Mutating a minibinder against the bacterial ribonuclease VapC

Target, ribonuclease VapC: MSSQSSRKDLAALPPARRVFIDANIFIYHFTQTPLSAPSTAFLRRVEAGDIQGITSVVVLAEVAHRLMVLEAISTFAFASRMAVRQLKEHPALVQQLAHYKVATEKIPAFHVAIEPVTPAHLQTAQILSATHGLLTNDSLTAAVMQTLALTDLASNDADFSRVPGLTIWQPQP

Starting binder: DDDDDDDDDEDWLDELLSLSFIKPTPEELEELMKKGNVSLVRDSKGKPYYLILLRTDDGIKIYPVPAD

Here is the predicted structure of the unmutated complex.
């Protein structure tokens, strides 16, 4: 019996599916790249109730971190390699950032269910990391999905192909 | 080591910047640079990009634009 993962076009996701939404989908929504339009269109389907979107608090924290770093680079002209170090050394600059918070706070407006992450999820994630070679944040995503019996994932991250039984809905330019 | 923090952020940022393979016209770029906060960034291979942040009703919109 096959337990292979599969990859499909996000635009072709059937209605009425329960879909876990990875951080990069939200990041593409807040950027202007060839993946932005298909990601935004998917999120509008979630907002309209056509698809049941689920994410986790760990994914949202990752989105907030990435948007904070992008805002800091643009606002303070940091070298991208040094941005996190500059923010750590200068906490008053973190206090000046605001747009990443407004963006992150808009995510619930898409009607995405936000799952807490528990110690039991971490225990499951450690098994998934050992079994499939996932890094911790990806294995936490897989663990939350397993707990909810979710097999549909909206993500551009190829590493999730290591988890058998997932259908990965990728945005396409 | 300080390098651990840098490596994680460079991976997702490099991926995001790599999606910037369509250049705006010089006129379009000039308009974006007037409206937004602009910085010059480099990916891990040294390729330069403008990173242009616009304030929007949703908070931000971020335009990575090749600078070469």
């Amino acid at each position: 019996m096959s337990s292979q993962s599969s990859r499909k076009d996000l635009a072709a996701l059937p209605p009425a599916r329960r879909v876990f939404i990875d951080a990069n989908i939200f990041i593409y929504h807040f950027t202007q790249t060839p993946l932005s339009a298909p990601s935004t269109a998917f999120l509008r389907r979630v907002e309209a109730g056509d698809i049941q979107g689920i994410t986790s608090v760990v994914v949202l924290a990752e989105v907030a971190h990435r948007l904070m770093v992008l805002e800091a680079i643009s606002t303070f002209a940091f070298a991208s390699r040094m941005a996190v170090r500059q923010l750590k050394e200068h906490p008053a600059l973190v206090q000046q950032l605001a747009h990443y918070k407004v963006a992150t706070e808009k995510i619930p407006a898409f009607h995405v269910a936000i799952e807490p992450v528990t110690p039991a999820h971490l225990q499951t994630a450690q098994i998934l990391s050992a079994t499939h070679g996932l890094l911790t944040n990806d294995s936490l995503t897989a663990a939350v999905m397993q707990t909810l019996a979710l097999t549909d994932l909206a993500s551009n991250d190829a590493d999730f192909s290591r988890v058998p039984g997932l259908t990965i809905w990728q945005p396409q330019p | 080591d300080d390098d651990d923090d840098d490596d994680d952020d460079e991976d997702w940022l490099d991926e995001l910047l790599s999606l910037s393979f369509i250049k705006p016209t010089p006129e379009e770029l000039e308009e974006l640079m007037k409206k937004g906060n602009v910085s010059l960034v480099r990916d891990s291979k040294g390729k330069p990009y403008y990173l242009i942040l616009l304030r929007t009703d949703d908070g931000i919109k971020i335009y990575p634009v090749p600078a070469d």

All structures and binding outcomes here were computed from predicted complexes, and none was measured.

Variant 1 combined W12A and D58F. In the binder's first helix, W12 lay against the target's R66, V69 and L70, while loop residue D58 only grazed target residues such as H29 and K106. Predicted binding was sharply reduced, and the starting design remained the parent. No reliable complex emerged. Removing a large ring from a hydrophobic patch was a plausible cause, although D58F may have contributed.

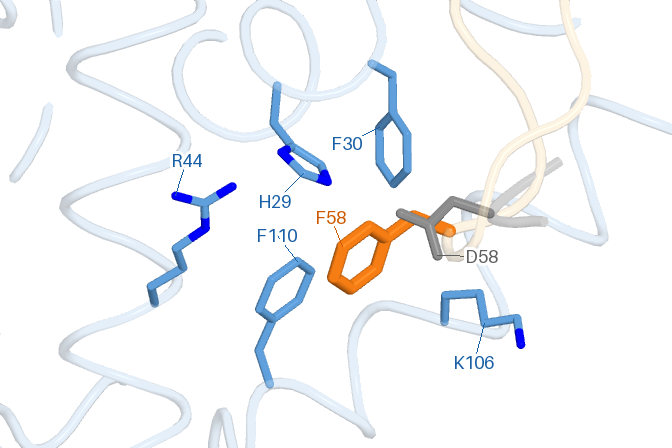
D58F near the target's H29, F30, R44 and K106, with the old side chain in gray, the new one in orange and target residues in blue. Only one of the repeated predictions is pictured each time, with dashes for its possible hydrogen bonds; some don't hold up in repeat predictions, and the text doesn't count them.

Variant 2 carried L16Q, L19D, F21R and G59S. The helix leucines covered the target's Y28, T31, T33, L35 and L70. In the loops, F21 touched target P34 and G59 skirted target H99. The variant underperformed badly in silico and was dropped. The binder could not be placed with any certainty, probably because polar and charged groups suited the leucines' largely nonpolar site poorly.

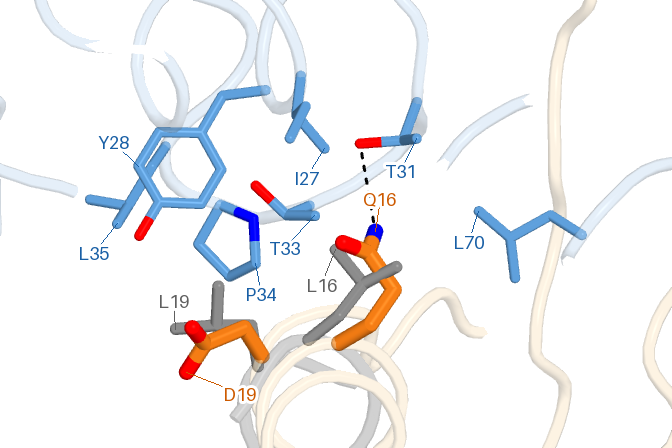
L16Q and L19D beside the target's Y28, T31, L35 and L70.

Variant 3 paired F21D with I60M. F21 rested on the target's P34, and I60, in the third strand, on its H99 and A103. The modelled interface improved, making this the new parent. M60 kept those neighbours and also reached target L67, E71 and Y100, suggesting that a longer, flexible side chain filled the site better. D21 hardly met P34, so the ring there appeared dispensable. Binder D58 also gained a salt bridge to target K106.

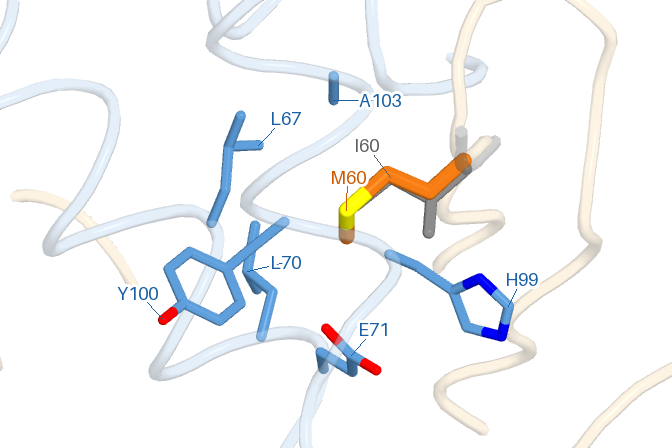
I60M among the target's L67, E71, H99, Y100 and A103.

Variant 4 introduced D9N and P64G. Helix residue D9 hydrogen-bonded to the target's H65, and P64, in the third strand, sat against its T33. Together the mutations were predicted to weaken binding, so the parent stayed. N9 merely brushed target S80, and G64 had no consistent partner. Either loss could have mattered, and glycine may also have loosened a backbone that proline had held rigid.

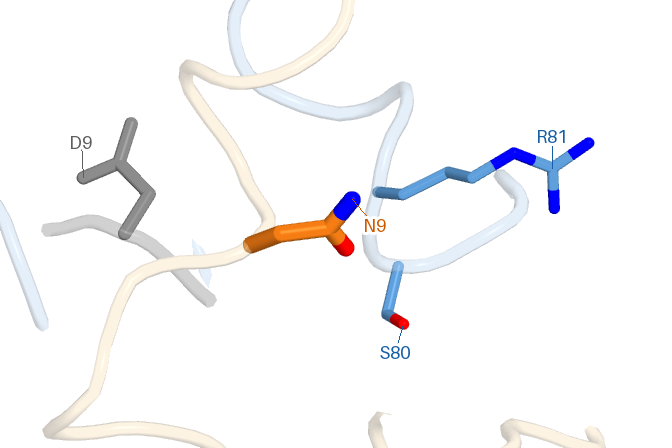
D9N near the target's S80 and R81, with the old binder overlaid on the new pose.

Variant 5 made two strand mutations, L53Y and I62N. L53 touched the target's E71 and S74. I62 lay on its T31 and L70 and formed backbone-to-backbone hydrogen bonds with its F30 and Q32. Predicted binding was reduced, and neither mutation was kept. Y53 hydrogen-bonded to target H99, and N62 to target S74 and the L70 backbone, but the pairing with F30 disappeared. The new polar contacts apparently did not make up for the disturbed strand pairing and lost hydrophobic cover.

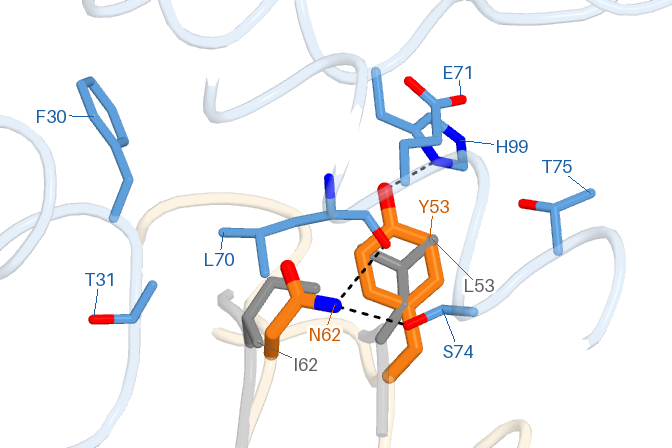
I62N and L53Y with the target's F30, T31, L70, S74 and H99.

Variant 6 changed the helix with W12F and L19M. W12 contacted the target's R66, V69 and L70, and L19 its Y28, T33 and L35. This pair outperformed the parent in silico and replaced it. F12 held on to R66 and L70 while exchanging V69 for target I27, and M19 stayed on Y28 and L35. Binder D9 picked up a salt bridge to R66. Unlike the earlier alanine and aspartate, both replacements preserved hydrophobic bulk, perhaps with a better fit.

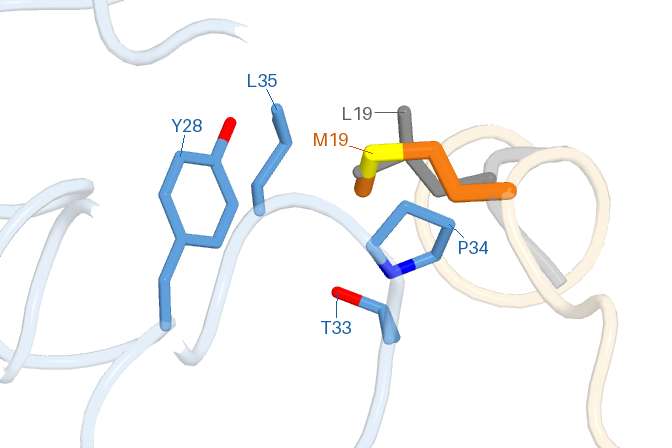
L19M beside the target's Y28, T33, P34 and L35.

Variant 7 tested D2E and R55E. D2, in the acidic N-terminal tail, had no persistent partner, and R55, in the second strand, leaned on the target's H99. Predicted binding was essentially unchanged, and the parent was retained. E2 stayed free and E55 still touched H99, which suggested that this contact did not depend on charge.

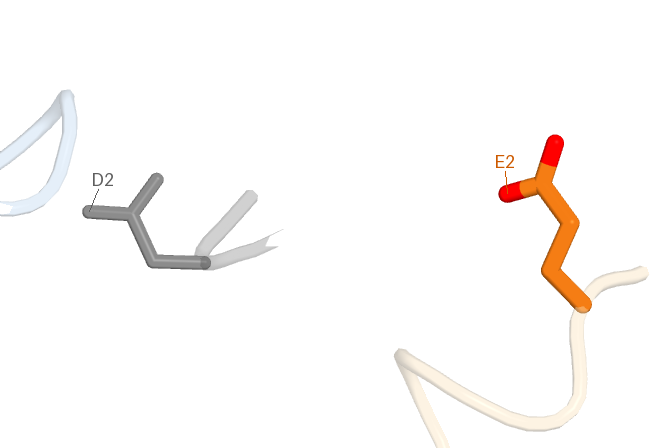
D2E, with the old binder overlaid on the new pose and no target residue close enough to draw.

Variant 8 brought together D3S, E10Q, L51Y and R55Q. D3 made no lasting contact, while E10, L51 and R55 touched the target's R81, I73 and H99, respectively. The modelled interface deteriorated greatly, and the set was discarded. Q10 and Y51 both added hydrogen bonds, and Q55 remained on H99, but binder N37 lost its hold on target T75. These contacts did not explain so large a drop. Crowding by Y51, now against target L70, I73 and S74, was one possibility.

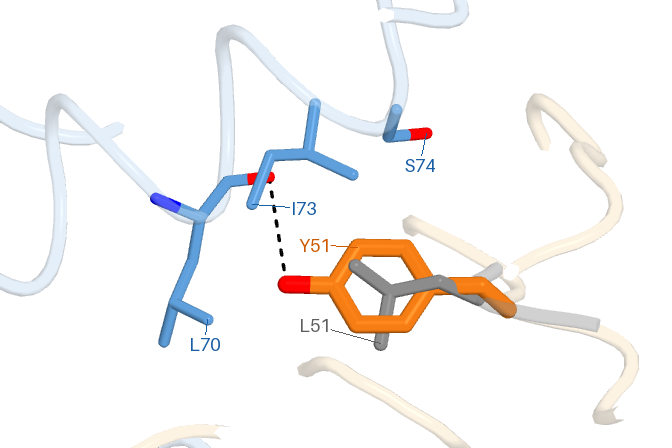
L51Y against the target's L70, I73 and S74.

Variant 9 added two aromatics, D9F and I22F. D9 had a hydrogen bond to the target's H65 and a salt bridge to its R66, and loop residue I22 touched its Q32. The pair was predicted to strengthen binding and was carried forward. F9 gave up the polar links and settled onto target V69, L70 and I73, while F22 stayed on Q32. Covering that hydrophobic helix face was probably worth more than an exposed salt bridge, though F9 was not tested alone.

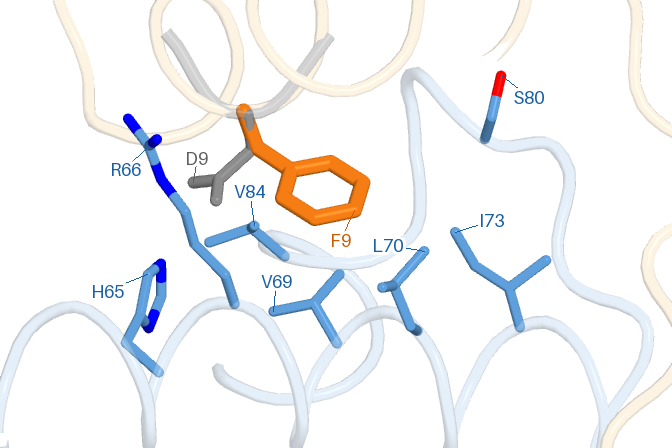
D9F with the target's H65, R66, V69, L70 and I73.

Variant 10 comprised D6W, E10A, N37T and K61L. D6 contacted the target's V84 and R85, and E10 its R81. On the strands, N37 hydrogen-bonded to target T75, and K61 to the target's T31 backbone while lying along T31 and Q32. Predicted binding fell, leaving the parent in place. W6 found R81, but A10 lost it, T37 kept only target S74, and L61 touched target F30 and T31. Binder F22 and P64 also left Q32. Several small losses may have added up.

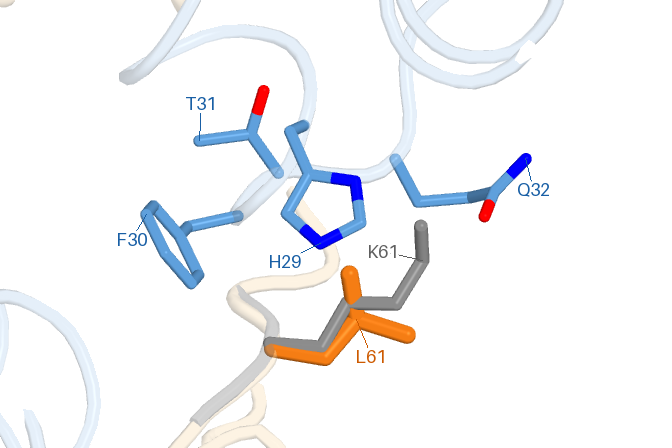
K61L beside the target's H29, F30, T31 and Q32.

Variant 11 combined D4Y and K61P. Tail residue D4 had no regular partner, whereas K61 ran along the target's T31 and Q32. The mutations were expected to hurt and were not adopted. Y4 reached target E62, H65 and N137, but P61 made only glancing contact with target F30. Proline lacks a backbone NH and fits poorly within strands, so it may have distorted this edge of the interface.

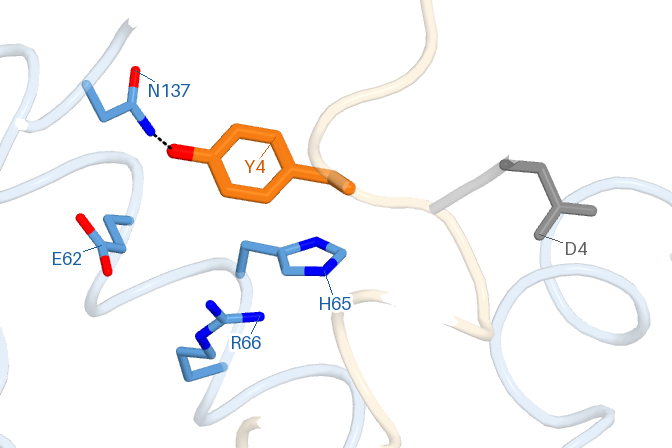
D4Y near the target's E62, H65 and N137, with the old binder overlaid on the new pose.

Variant 12 paired N37E with L53Y. N37 lay against the target's S74 and T75, hydrogen-bonding to the latter, and L53 touched its E71. Predicted binding was greatly reduced, so the parent stood. Y53 again bonded to target H99, but E37 scarcely reached S74 or T75, and binder S39 lost its packing against target I73 and A77. Larger side chains may have pushed the sheet away from the target helix, which would also fit variant 5.

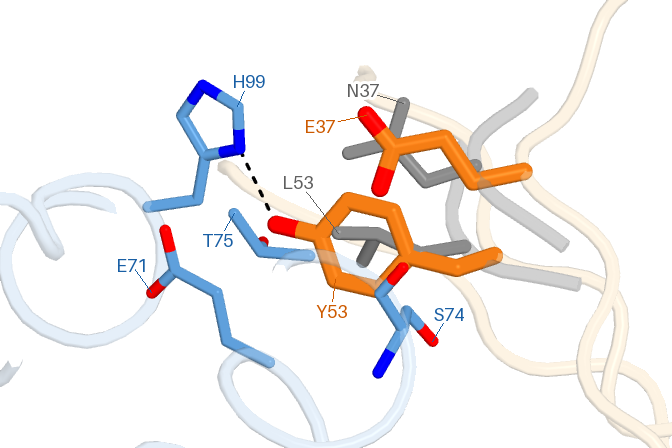
L53Y and N37E around the target's E71, S74, T75 and H99.

Variant 13 carried F9H, L51D, R55H and M60K. F9 and L51 both touched the target's I73, R55 met its H99, and M60 sat among its L67, E71, H99, Y100 and A103. In silico the variant underperformed by a wide margin and was set aside. The prediction gave no trustworthy arrangement of the chains. Polar or charged groups at 9, 51 and 60 would be costly to bury, which was the likely trouble.

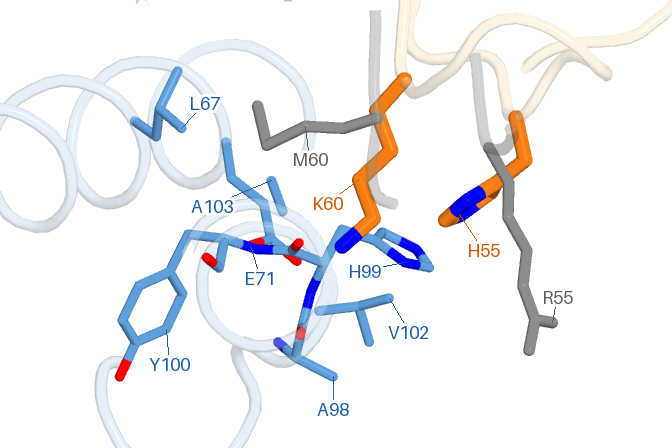
M60K and R55H near the target's L67, E71, H99 and Y100, overlaid on the parent's pose.

Variant 14 tried D8N and K61F. Helix residue D8 was just within reach of the target's R66, and K61 contacted its T31 and Q32. The modelled interface was about as good as before, and the parent was kept. N8 had no stable contact, while F61 spanned target F30, T31 and Q32. Lysine's charge and hydrogen bond thus seemed replaceable when the side chain still reached Q32, as leucine and proline had not.

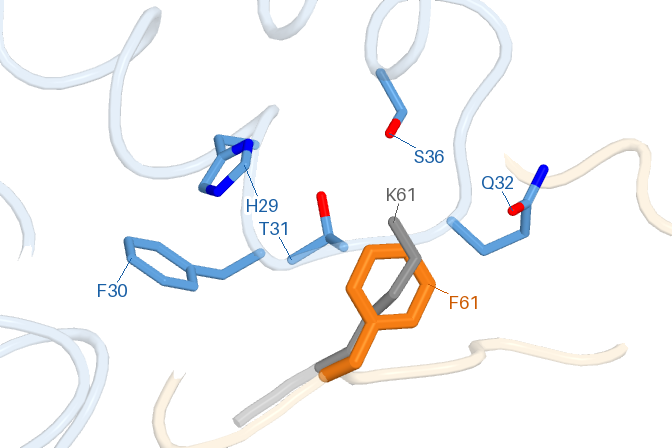
K61F alongside the target's F30, T31 and Q32.

Variant 15 replaced two rings with F22L and Y63L. Both F22 and Y63, the latter in the third strand, rested on the target's Q32. Predicted binding held steady, with no change of parent. Both leucines maintained the contact, although binder K61 and P64 lost theirs with Q32. Aromaticity was apparently unnecessary at either position.

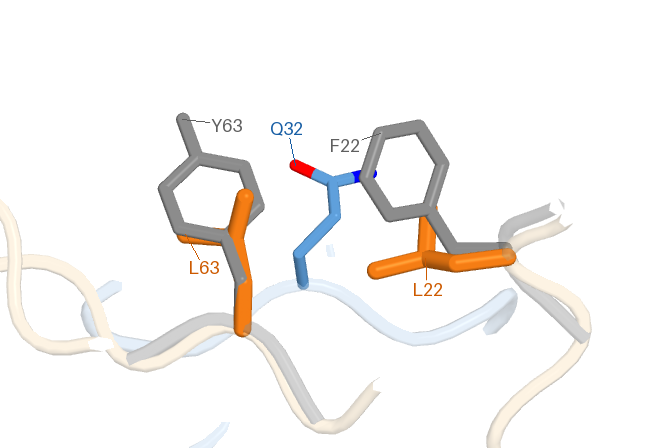
F22L and Y63L around the target's Q32.

Variant 16 introduced L16T and K61N. L16 lay on the target's T31 and L70, and K61 on its T31 and Q32. The modelled interface deteriorated, and both mutations were left behind. T16 only skimmed target T33, and N61 made faint contact along target H29 to Q32. These shorter, polar side chains probably could not cover the same surface, in keeping with the earlier results at both positions.

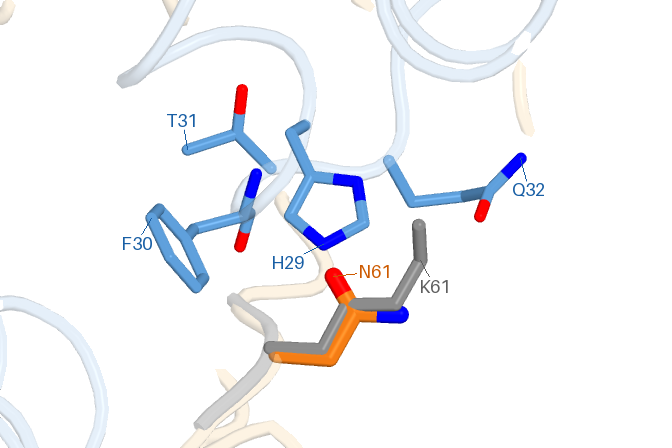
K61N near the target's H29, F30, T31 and Q32.

Variant 17 made four strand mutations: N37S, S39A, L53V and R55P. N37 hydrogen-bonded to the target's T75 and S39 to its I73 backbone, while L53 touched its E71 and R55 its H99. Predicted binding improved, and this became the parent. S37, V38 and V53 of the binder now made backbone hydrogen bonds to target S74. A39 nestled against target I73, S74 and A77, and P55 kept H99. Smaller side chains plausibly let the sheet sit closer to the target helix, though no single mutation could be credited.

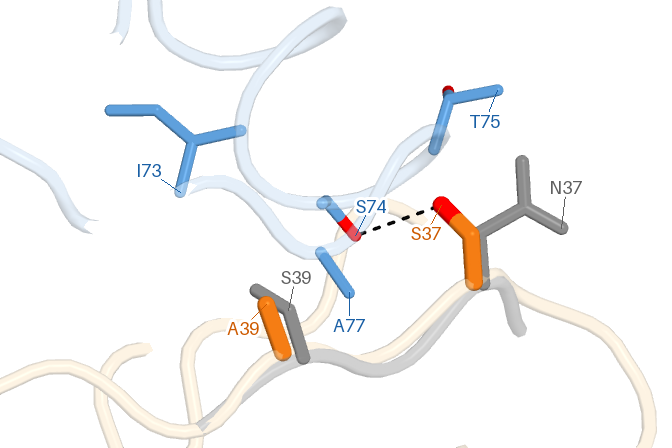
S39A and N37S against the target's I73, S74, T75 and A77.

Variant 18 consisted of Y49F and D58E. Y49, in the second strand, had no sustained target contact, and D58 hovered near the target's F30, V102, A103 and K106. Predicted binding was about the same, so the parent remained. F49 stayed out of contact, while E58 formed a hydrogen bond to target H29 and a salt bridge to target R44. Such peripheral bonds may have gained little over contact with water.

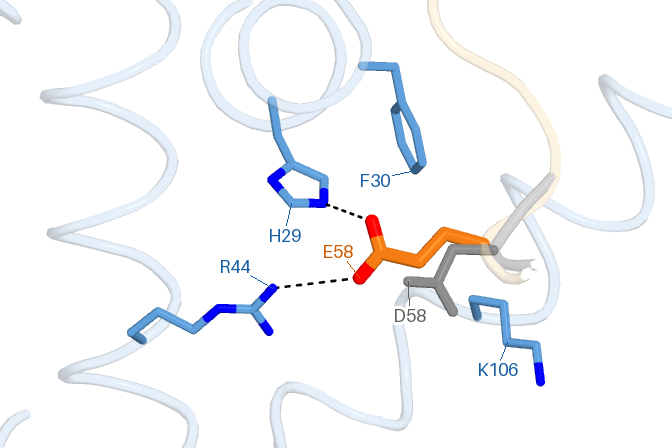
D58E with the target's H29, F30, R44 and K106.

The best design overall was variant 17, which also inherited the mutations of variants 3, 6 and 9. Its interface was modelled with confidence, and its predicted binding was far better than that of the starting binder.

Final binder: DDDDDDDDFEDFLDELLSMSDFKPTPEELEELMKKGSVALVRDSKGKPYYLIVLPTDDGMKIYPVPAD

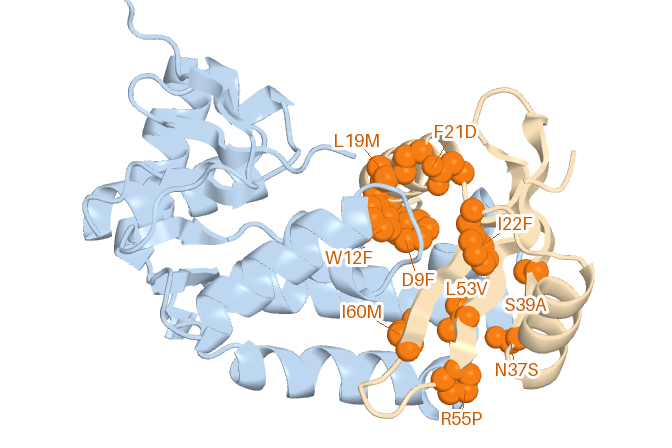
The final complex, with the target in pale blue, the binder in pale orange and side chains that differ from the start as orange spheres.

For this target, the predictions favored hydrophobic cover of the helix face bearing V69, L70 and I73 and of the adjoining stretch from I27 to L35. The binder supplied it with phenylalanines at 9 and 12, leucines at 16 and 51, methionine at 19 and isoleucine at 62, whose backbone also paired with target F30 and Q32. Methionine at 60 suited the site between target L67 and Y100. Facing target S74, compact residues were preferred at 37, 39 and 53. Position 61 did best with a side chain that reached target T31 and Q32, either lysine or phenylalanine, while 22, 55 and 63 were more permissive.

The predictions argued against polar or much smaller residues at the main hydrophobic positions, bulky ones at 51 and 53, glutamate at 37, proline at 61 and glycine at 64. Extra hydrogen bonds or salt bridges at the rim did not reliably help. Since every variant carried several mutations, these preferences for individual positions remained inferences.